# Minibinder designs against a DUF4375 domain-containing protein

The target was a DUF4375 domain-containing protein from an Actinomycetales bacterium.

Target sequence: MPDLDATEVWDRAIEYLADGLPEDAGYGDRHLTEALSVNGAIEANGMEQVFEAHDLAEAIIAFHWFGLVDVAEFLEEAPSRIGTNLDEDEEEDASNEYYDLEVVDRLAEALEEKLETNPEAFLPL

Starting binder sequence: KSKAEKLKEIAEKYKEDFKKLKEEKGLSPKELFKYFRKRVNEEFGLDDDDFNILYILFQSLLRR

A model of the two together, with the target as the first chain:
């Protein structure tokens, strides 16, 4: 099969977020979808709300799989280190730590690498 | 229409407005999100989950 197009796989994962992940989705499609979901929630709502509203376990696994180990470790440690009931300054500091990881750009690069190394992880286009 | 198709239509409608706001000095990601959410919800009334997906769509469109 020809190489999968990273833009199309990325866009399909966003469709999966909106419409639901199909039962036959690849394990890479699942990881990408989980990573995008948590990233979007953090960027839209901030760190504290994500700790309370999301089960981070699958996103942490997904970031490890993509090789974004620092992001995965950040998310794993964040609920206990940062905590809840943040004031405005604490919330801003937590969000800035996350923004400094440049997650969206790095995830896009990691996807390109995974499509080269593990194309079987994704459904054909 | 599926939810994905509806959100893509909204994203295309507001793409240039989002790009302009993102390029303005002094807006944090939180400020950009709050203002943009208000603009979109004046017209569409999206819930939090749908708006999170819309925000991902904007970032994806602008990366290209």
């Amino acid at each position: 099969m020809p190489d999968l197009d990273a833009t199309e796989v990325w866009d399909r994962a966003i469709e999966y977020l909106a419409d639901g992940l199909p039962e036959d989705a690849g394990y890479g499609d699942r990881h990408l979808t989980e990573a995008l979901s948590v990233n979007g929630a953090i960027e839209a709502n901030g760190m504290e709300q994500v700790f309370e509203a999301h089960d981070l376990a699958e996103a942490i696994i997904a970031f490890h799989w993509f090789g974004l180990v620092d992001v995965a470790e950040f998310l794993e440690e964040a609920p206990s280190r940062i905590g809840t009931n943040l004031d405005e300054d604490e919330e801003e500091d937590a969000s800035n730590e996350y923004y400094d990881l440049e997650v969206v750009d790095r995830l896009a690069e990691a996807l390109e690498e995974k499509l080269e190394t593990n194309p079987e992880a994704f459904l054909p286009l | 229409k599926s939810k994905a198709e509806k959100l893509k239509e909204i994203a295309e409608k507001y793409k240039e407005d989002f790009k302009k706001l993102k390029e303005e000095k002094g807006l944090s990601p939180k400020e950009l999100f709050k203002y943009f959410r208000k603009r979109v919800n004046e017209e569409f009334g999206l819930d939090d989950d749908d708006f999170n997906i819309l925000y991902i769509l904007f970032q994806s469109l602008l990366r290209r």

All structures and effects on binding described here came from prediction, not from laboratory measurement.

## 1. Position 55

Histidine in place of the binder's Tyr55, on helix 3, was expected to enhance affinity. Tyrosine had only rested against the target's Glu43, whereas histidine also hydrogen-bonded to it and packed against Ala44. The smaller polar ring probably fitted this spot better. On helix 2, the binder's Lys30 gained contacts with the target's Glu92, Ser95 and Tyr99. This design became the baseline.

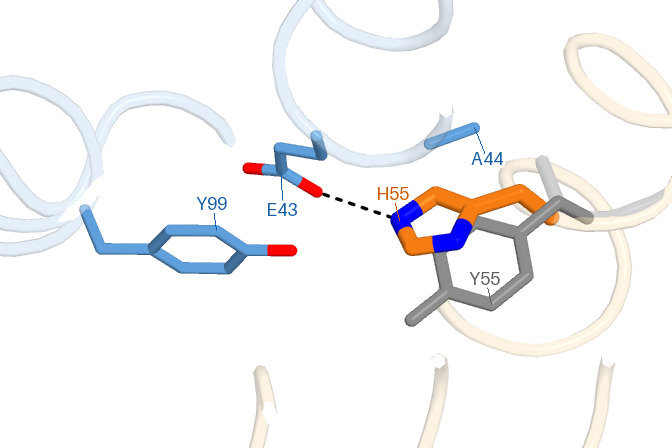
Histidine in place of Tyr55, with the old side chain gray, the new one orange, and the target's Glu43, Ala44 and Tyr99 blue. Throughout, dashed lines are the polar contacts of just the one model drawn; the text goes by what most predictions agree on, which may be fewer bonds.

## 2. Positions 37 and 63

Phenylalanine in place of Arg37, together with valine in place of Arg63, was expected to reduce affinity sharply. From helix 2, Arg37 had hydrogen-bonded to the target's Asn45 and the backbone of Ala44; phenylalanine made no stable contact. On helix 3, valine packed against the target's Val104 but gave up a salt bridge to Asp105. Either loss could have mattered, and neither change was kept.

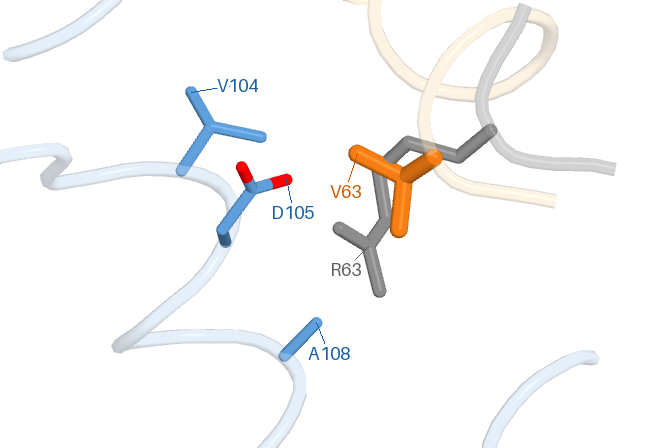
Valine in place of Arg63, with the target's Val104, Asp105 and Ala108.

## 3. Positions 59 and 60

The next design had arginine in place of Gln59 and threonine in place of Ser60, and was expected to enhance affinity. Position 59 still packed on the target's Val104, while its hydrogen bond to Glu43 became a salt bridge. Threonine preserved serine's hydrogen bond to the target's Trp10. Charge pairing was a plausible explanation, although the two helix 3 changes were not separated. Both entered the baseline.

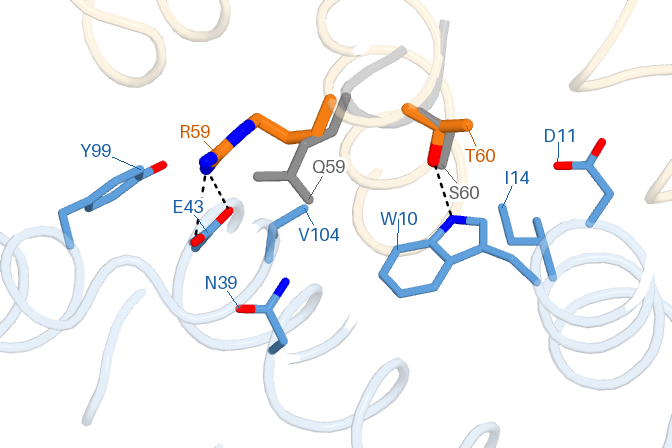
Arginine in place of Gln59 and threonine in place of Ser60, with target residues including Trp10, Glu43 and Val104.

## 4. Positions 53 and 64

With glutamate in place of Ile53 and valine in place of Arg64, affinity was expected to fall steeply. The binder could no longer be placed reliably on the target. Ile53, on helix 3, had packed against the target's Leu17 and Ala18, a nonpolar patch likely to suit a carboxylate poorly. The terminal Arg64 had lain against the target's Thr7 and formed a salt bridge with Asp11, which valine could not do. The baseline stood.

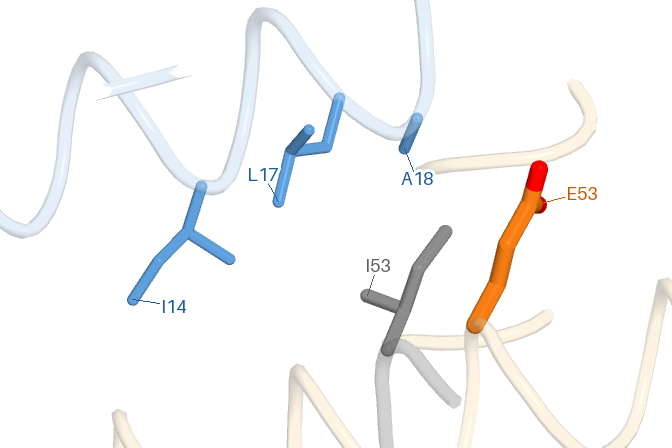
Glutamate in place of Ile53, with the target's Ile14, Leu17 and Ala18.

## 5. Position 30

Proline in place of Lys30 was expected to leave affinity about the same. Lysine had formed a salt bridge with the target's Glu92, hydrogen-bonded to Ser95 and Asn96, and packed on Tyr99. Proline simply packed against the last three, and the binder's Pro29 and Phe33 also settled against Tyr99. The added packing may have offset the lost polar bonds. Lysine stayed in the baseline.

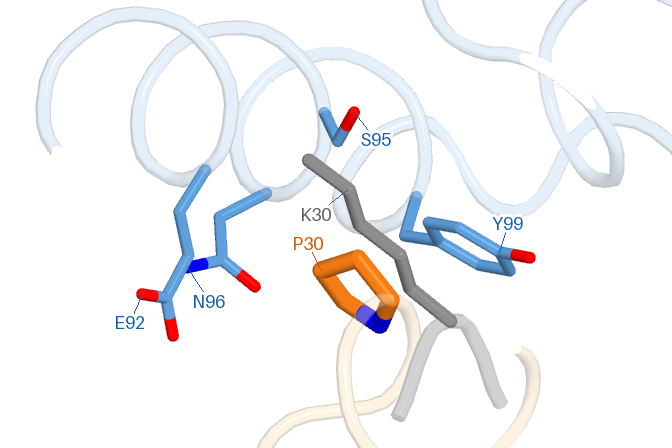
Proline in place of Lys30, with the old binder overlaid on the new pose beside the target's Glu92, Ser95, Asn96 and Tyr99.

## 6. Positions 51 and 52

Tyrosine in place of Phe51 and valine in place of Asn52 were together expected to enhance affinity. Either aromatic ring only grazed the target around Ala44. Valine retained asparagine's packing on the target's Gly40 and Ala41 but lost its hydrogen bond to Asn45. A nonpolar side chain may have suited that small, nonpolar surface, though the contacts showed no clear gain. Both helix 3 changes were carried forward.

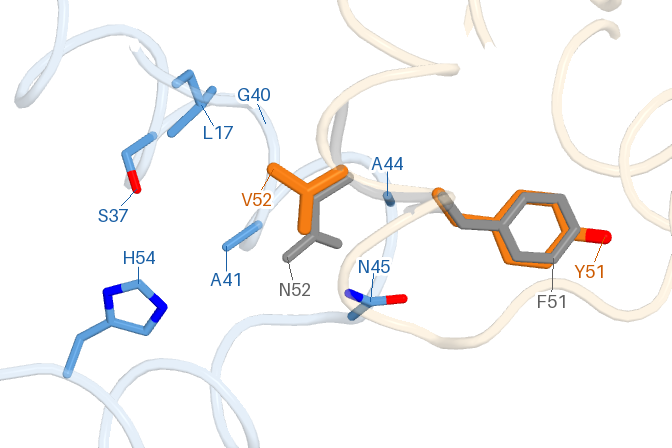
Valine in place of Asn52 and tyrosine in place of Phe51, with target residues including Gly40, Ala41, Ala44 and Asn45.

## 7. Positions 8 and 48

A design with phenylalanine in place of Lys8 and asparagine in place of Asp48 was expected to reduce affinity. On helix 1, a salt bridge to the target's Glu15 gave way to packing against Asp11. On helix 3, Asp48 had packed on the target's Asn45 and made a backbone hydrogen bond with it, plus a hydrogen bond to Gln49. Asparagine hardly reached either residue. Both sites lost polar bonds, and the pair was discarded.

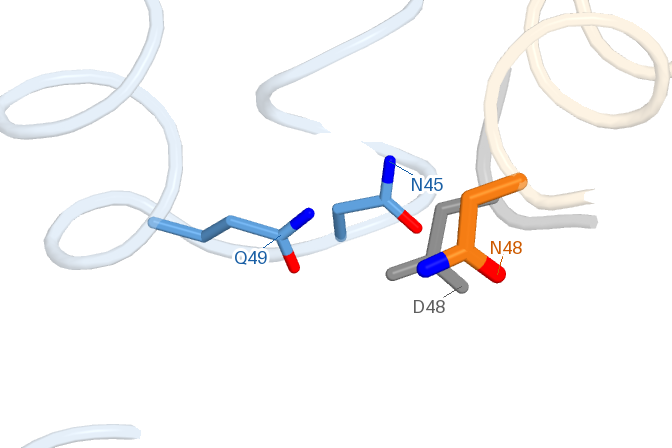
Asparagine in place of Asp48, with the target's Asn45 and Gln49.

## 8. Positions 50 and 55

Glutamate in place of Asp50, combined with tyrosine in place of His55, was expected to reduce affinity. Neither acid at position 50 held a lasting contact, and tyrosine matched histidine's contacts with the target's Glu43 and Ala44, so the local contacts did not explain the result. Elsewhere, the binder's Asp48 lost its hold on the target's Asn45, and Lys30 lost its bond to Asn96. The baseline was retained.

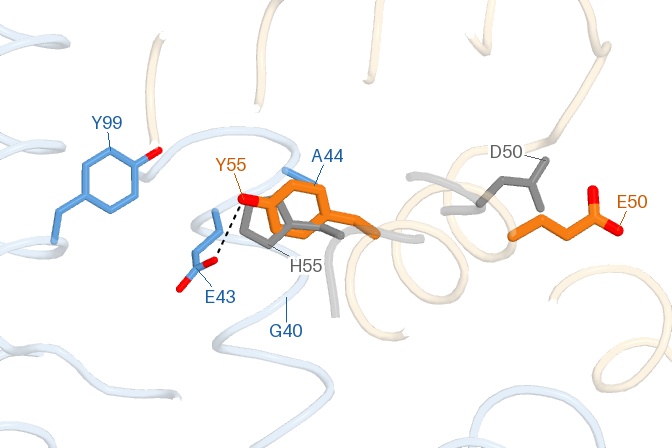
Tyrosine in place of His55 and glutamate in place of Asp50, with the target's Gly40, Glu43, Ala44 and Tyr99.

## 9. Position 8

On its own, phenylalanine in place of Lys8 was expected to reduce affinity. The ring packed against the target's Glu15 but could not replace lysine's salt bridge, suggesting that charge mattered more than bulk here. This change might therefore have accounted for design 7 without any contribution from position 48. It was not adopted.

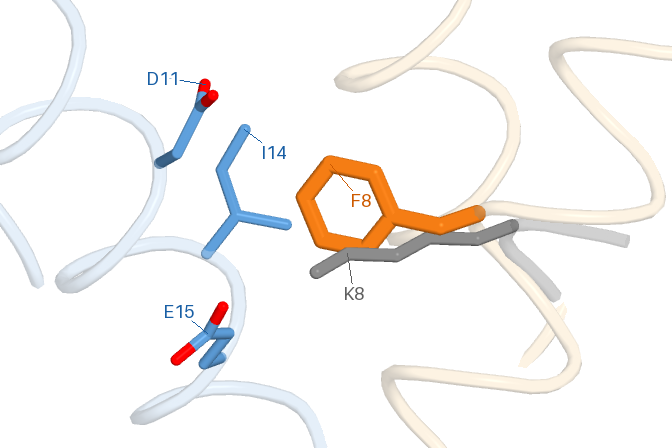
Phenylalanine in place of Lys8, with the target's Asp11, Ile14 and Glu15.

## 10. Position 34

Little difference in affinity was expected from arginine in place of Lys34. The helix 2 lysine had no persistent target contact, while arginine formed a salt bridge with the target's Glu92. The binder's Lys30 already paired with that glutamate, which may explain why another partner added little. The baseline kept Lys34.

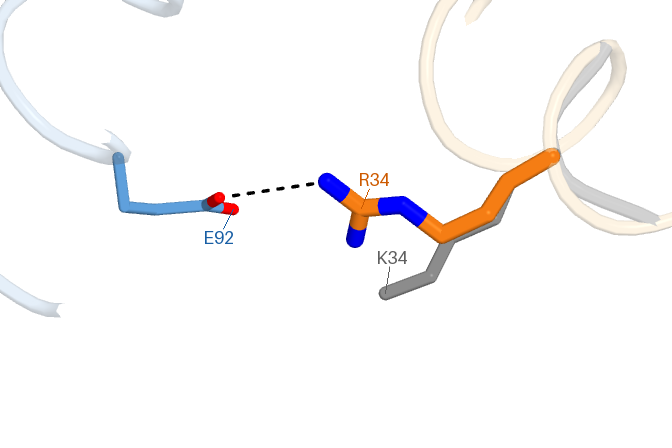
Arginine in place of Lys34, with the target's Glu92.

## 11. Positions 30 and 64

Asparagine in place of Lys30 and lysine in place of Arg64 were expected to reduce affinity. Asparagine kept only the packing on the target's Tyr99, and the binder's Glu31 came close to the like-charged Glu92. Lysine lost arginine's contacts with the target's Thr7 and Asp11, so positive charge alone seemed insufficient there. Position 30 had tolerated proline, which cast some suspicion on position 64 without isolating it. Both changes were dropped.

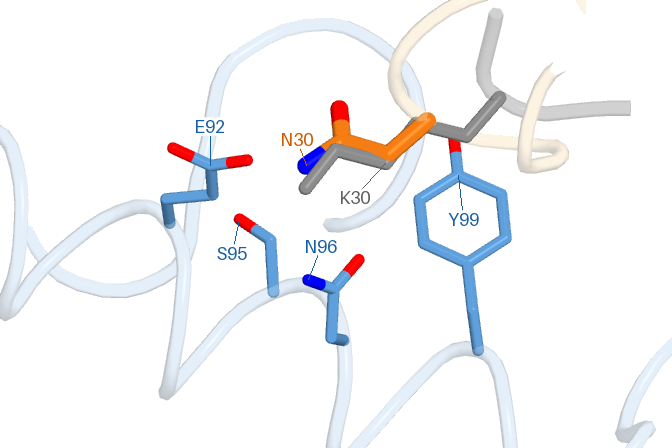
Asparagine in place of Lys30, with the target's Glu92, Ser95, Asn96 and Tyr99.

## 12. Positions 55 and 59

Affinity was expected to decline with tyrosine in place of His55 and glutamine in place of Arg59. Tyrosine still hydrogen-bonded to the target's Glu43 but no longer packed on Ala44. Glutamine remained against the target's Val104, with no bond to Glu43. The binder's Lys30 also lost its polar contacts. The result was consistent with histidine and arginine jointly suiting this acidic site, and both stayed.

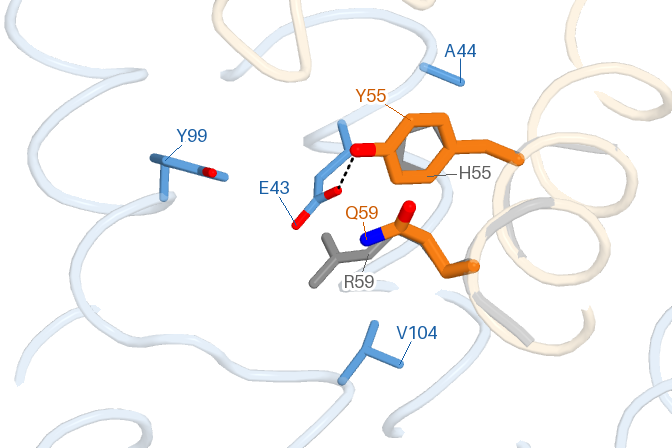
Tyrosine in place of His55 and glutamine in place of Arg59, with the target's Glu43, Ala44, Tyr99 and Val104.

## 13. Positions 4 and 37

This design carried glycine in place of Ala4 and tyrosine in place of Arg37, and was expected to reduce affinity. Glycine kept a backbone hydrogen bond to the target's Asp19 but lacked the methyl group that had packed on Glu15; it may also have loosened helix 1. Tyrosine reproduced none of arginine's bonds to the target's Ala44 and Asn45. The binder's Lys8 salt bridge and the contacts between Asp48 and the target's Asn45 disappeared too. The baseline was unchanged.

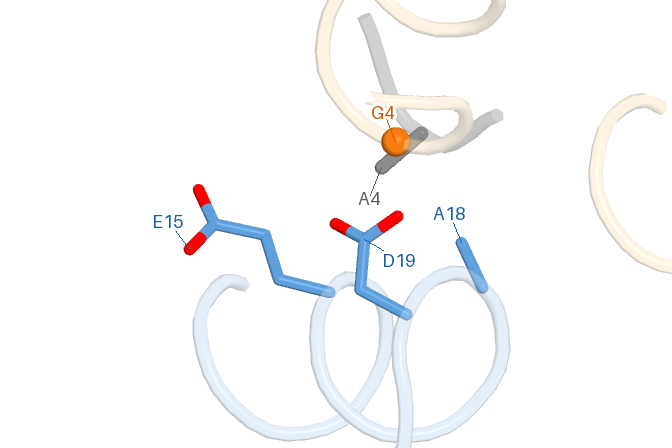
Glycine in place of Ala4, with the target's Glu15, Ala18 and Asp19.

## 14. Positions 52 and 55

Asparagine in place of Val52, alongside tyrosine in place of His55, was expected to reduce affinity. Asparagine packed on the target's Gly40 and Ala41 and regained its hydrogen bond to Asn45. Tyrosine lost both the bond to Glu43 and the packing on Ala44. The restored bond evidently did not compensate, but this pairing could not establish valine's own contribution. Neither change was retained.

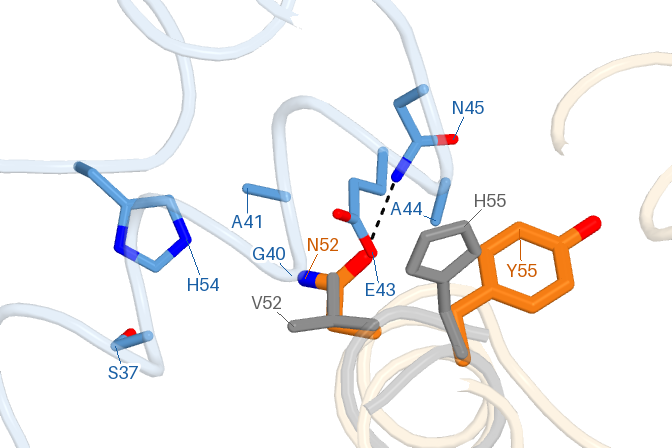
Asparagine in place of Val52 and tyrosine in place of His55, with target residues including Gly40, Ala41, Glu43, Ala44 and Asn45.

## 15. Positions 4 and 37

Proline in place of Ala4, with methionine in place of Arg37, was expected to reduce affinity greatly. Proline packed on the target's Ala18 and Asp19, but it has no backbone amide hydrogen, and the binder's positions 3 and 4 both lost their backbone bonds to Asp19. Methionine found no stable partner, and the binder's Asp48 again lost the target's Asn45. Disrupting two separate polar sites probably explained the large effect. The baseline remained.

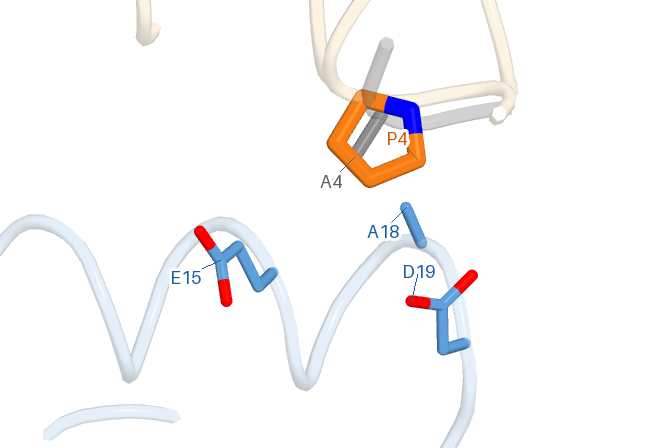
Proline in place of Ala4, with the target's Glu15, Ala18 and Asp19.

## 16. Positions 37 and 48

Glutamine in place of Arg37 and threonine in place of Asp48 were expected to reduce affinity. Although polar, the shorter glutamine did not sustain arginine's bonds to the target's Ala44 and Asn45. Threonine only brushed the target's Asn45 and Gln49. Both changes stripped bonds from the same patch, so their effects could not be separated. Neither was kept.

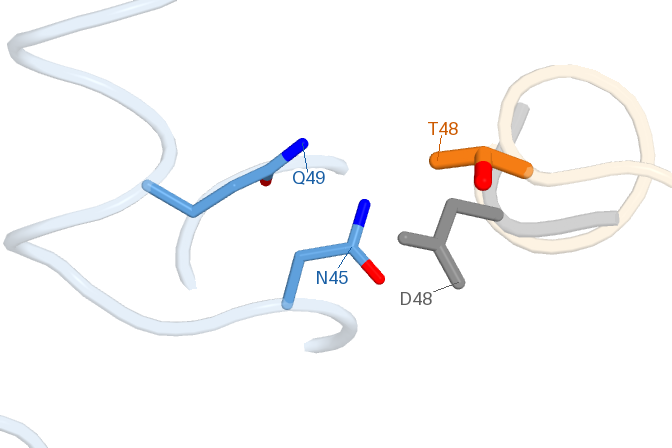
Threonine in place of Asp48, with the target's Asn45 and Gln49.

## Overall result and target preferences

Design 6 was the best overall, combining Tyr51, Val52, His55, Arg59 and Thr60. Its interface was predicted with confidence, and it was expected to enhance affinity greatly over the starting binder.

Final binder sequence: KSKAEKLKEIAEKYKEDFKKLKEEKGLSPKELFKYFRKRVNEEFGLDDDDYVILHILFRTLLRR

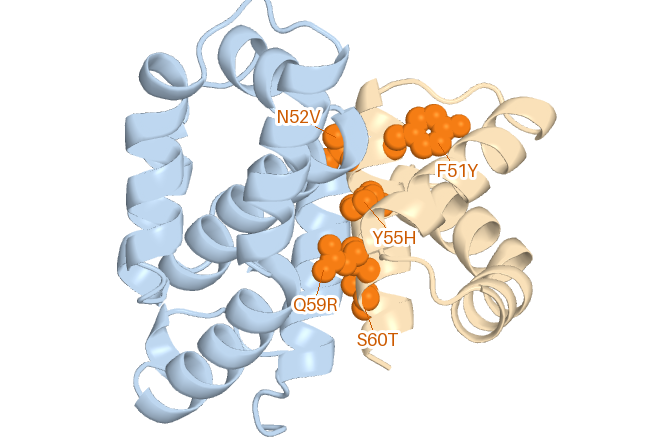
The final complex, with the target pale blue, the binder pale orange, and side chains that differ from the start as orange spheres.

The predictions favored a nonpolar core on the binder's helix 3. Val52 covered the target's Gly40 and Ala41, and Ile53 covered Leu17 and Ala18. The binder's Ile56 and Leu57, which were never varied, packed around the target's Ile14.

Around that core, they favored basic or hydrogen-bonding side chains facing the target's acids: the binder's His55 and Arg59 at Glu43, Lys8 at Glu15, Arg63 at Asp105, and Arg64 at Asp11. A small hydroxyl side chain at position 60 served the target's Trp10. They also favored keeping the binder's Arg37 and Asp48 around the target's Asn45, and Ala4 with its backbone available to the target's Asp19. Positions 30 and 34 allowed some variation.

The clearest choices to avoid were phenylalanine at position 8 and tyrosine at position 55, each compared in isolation. Paired changes also argued against an acid at position 53, glycine or proline at position 4, and replacing the arginines at positions 37, 63 or 64.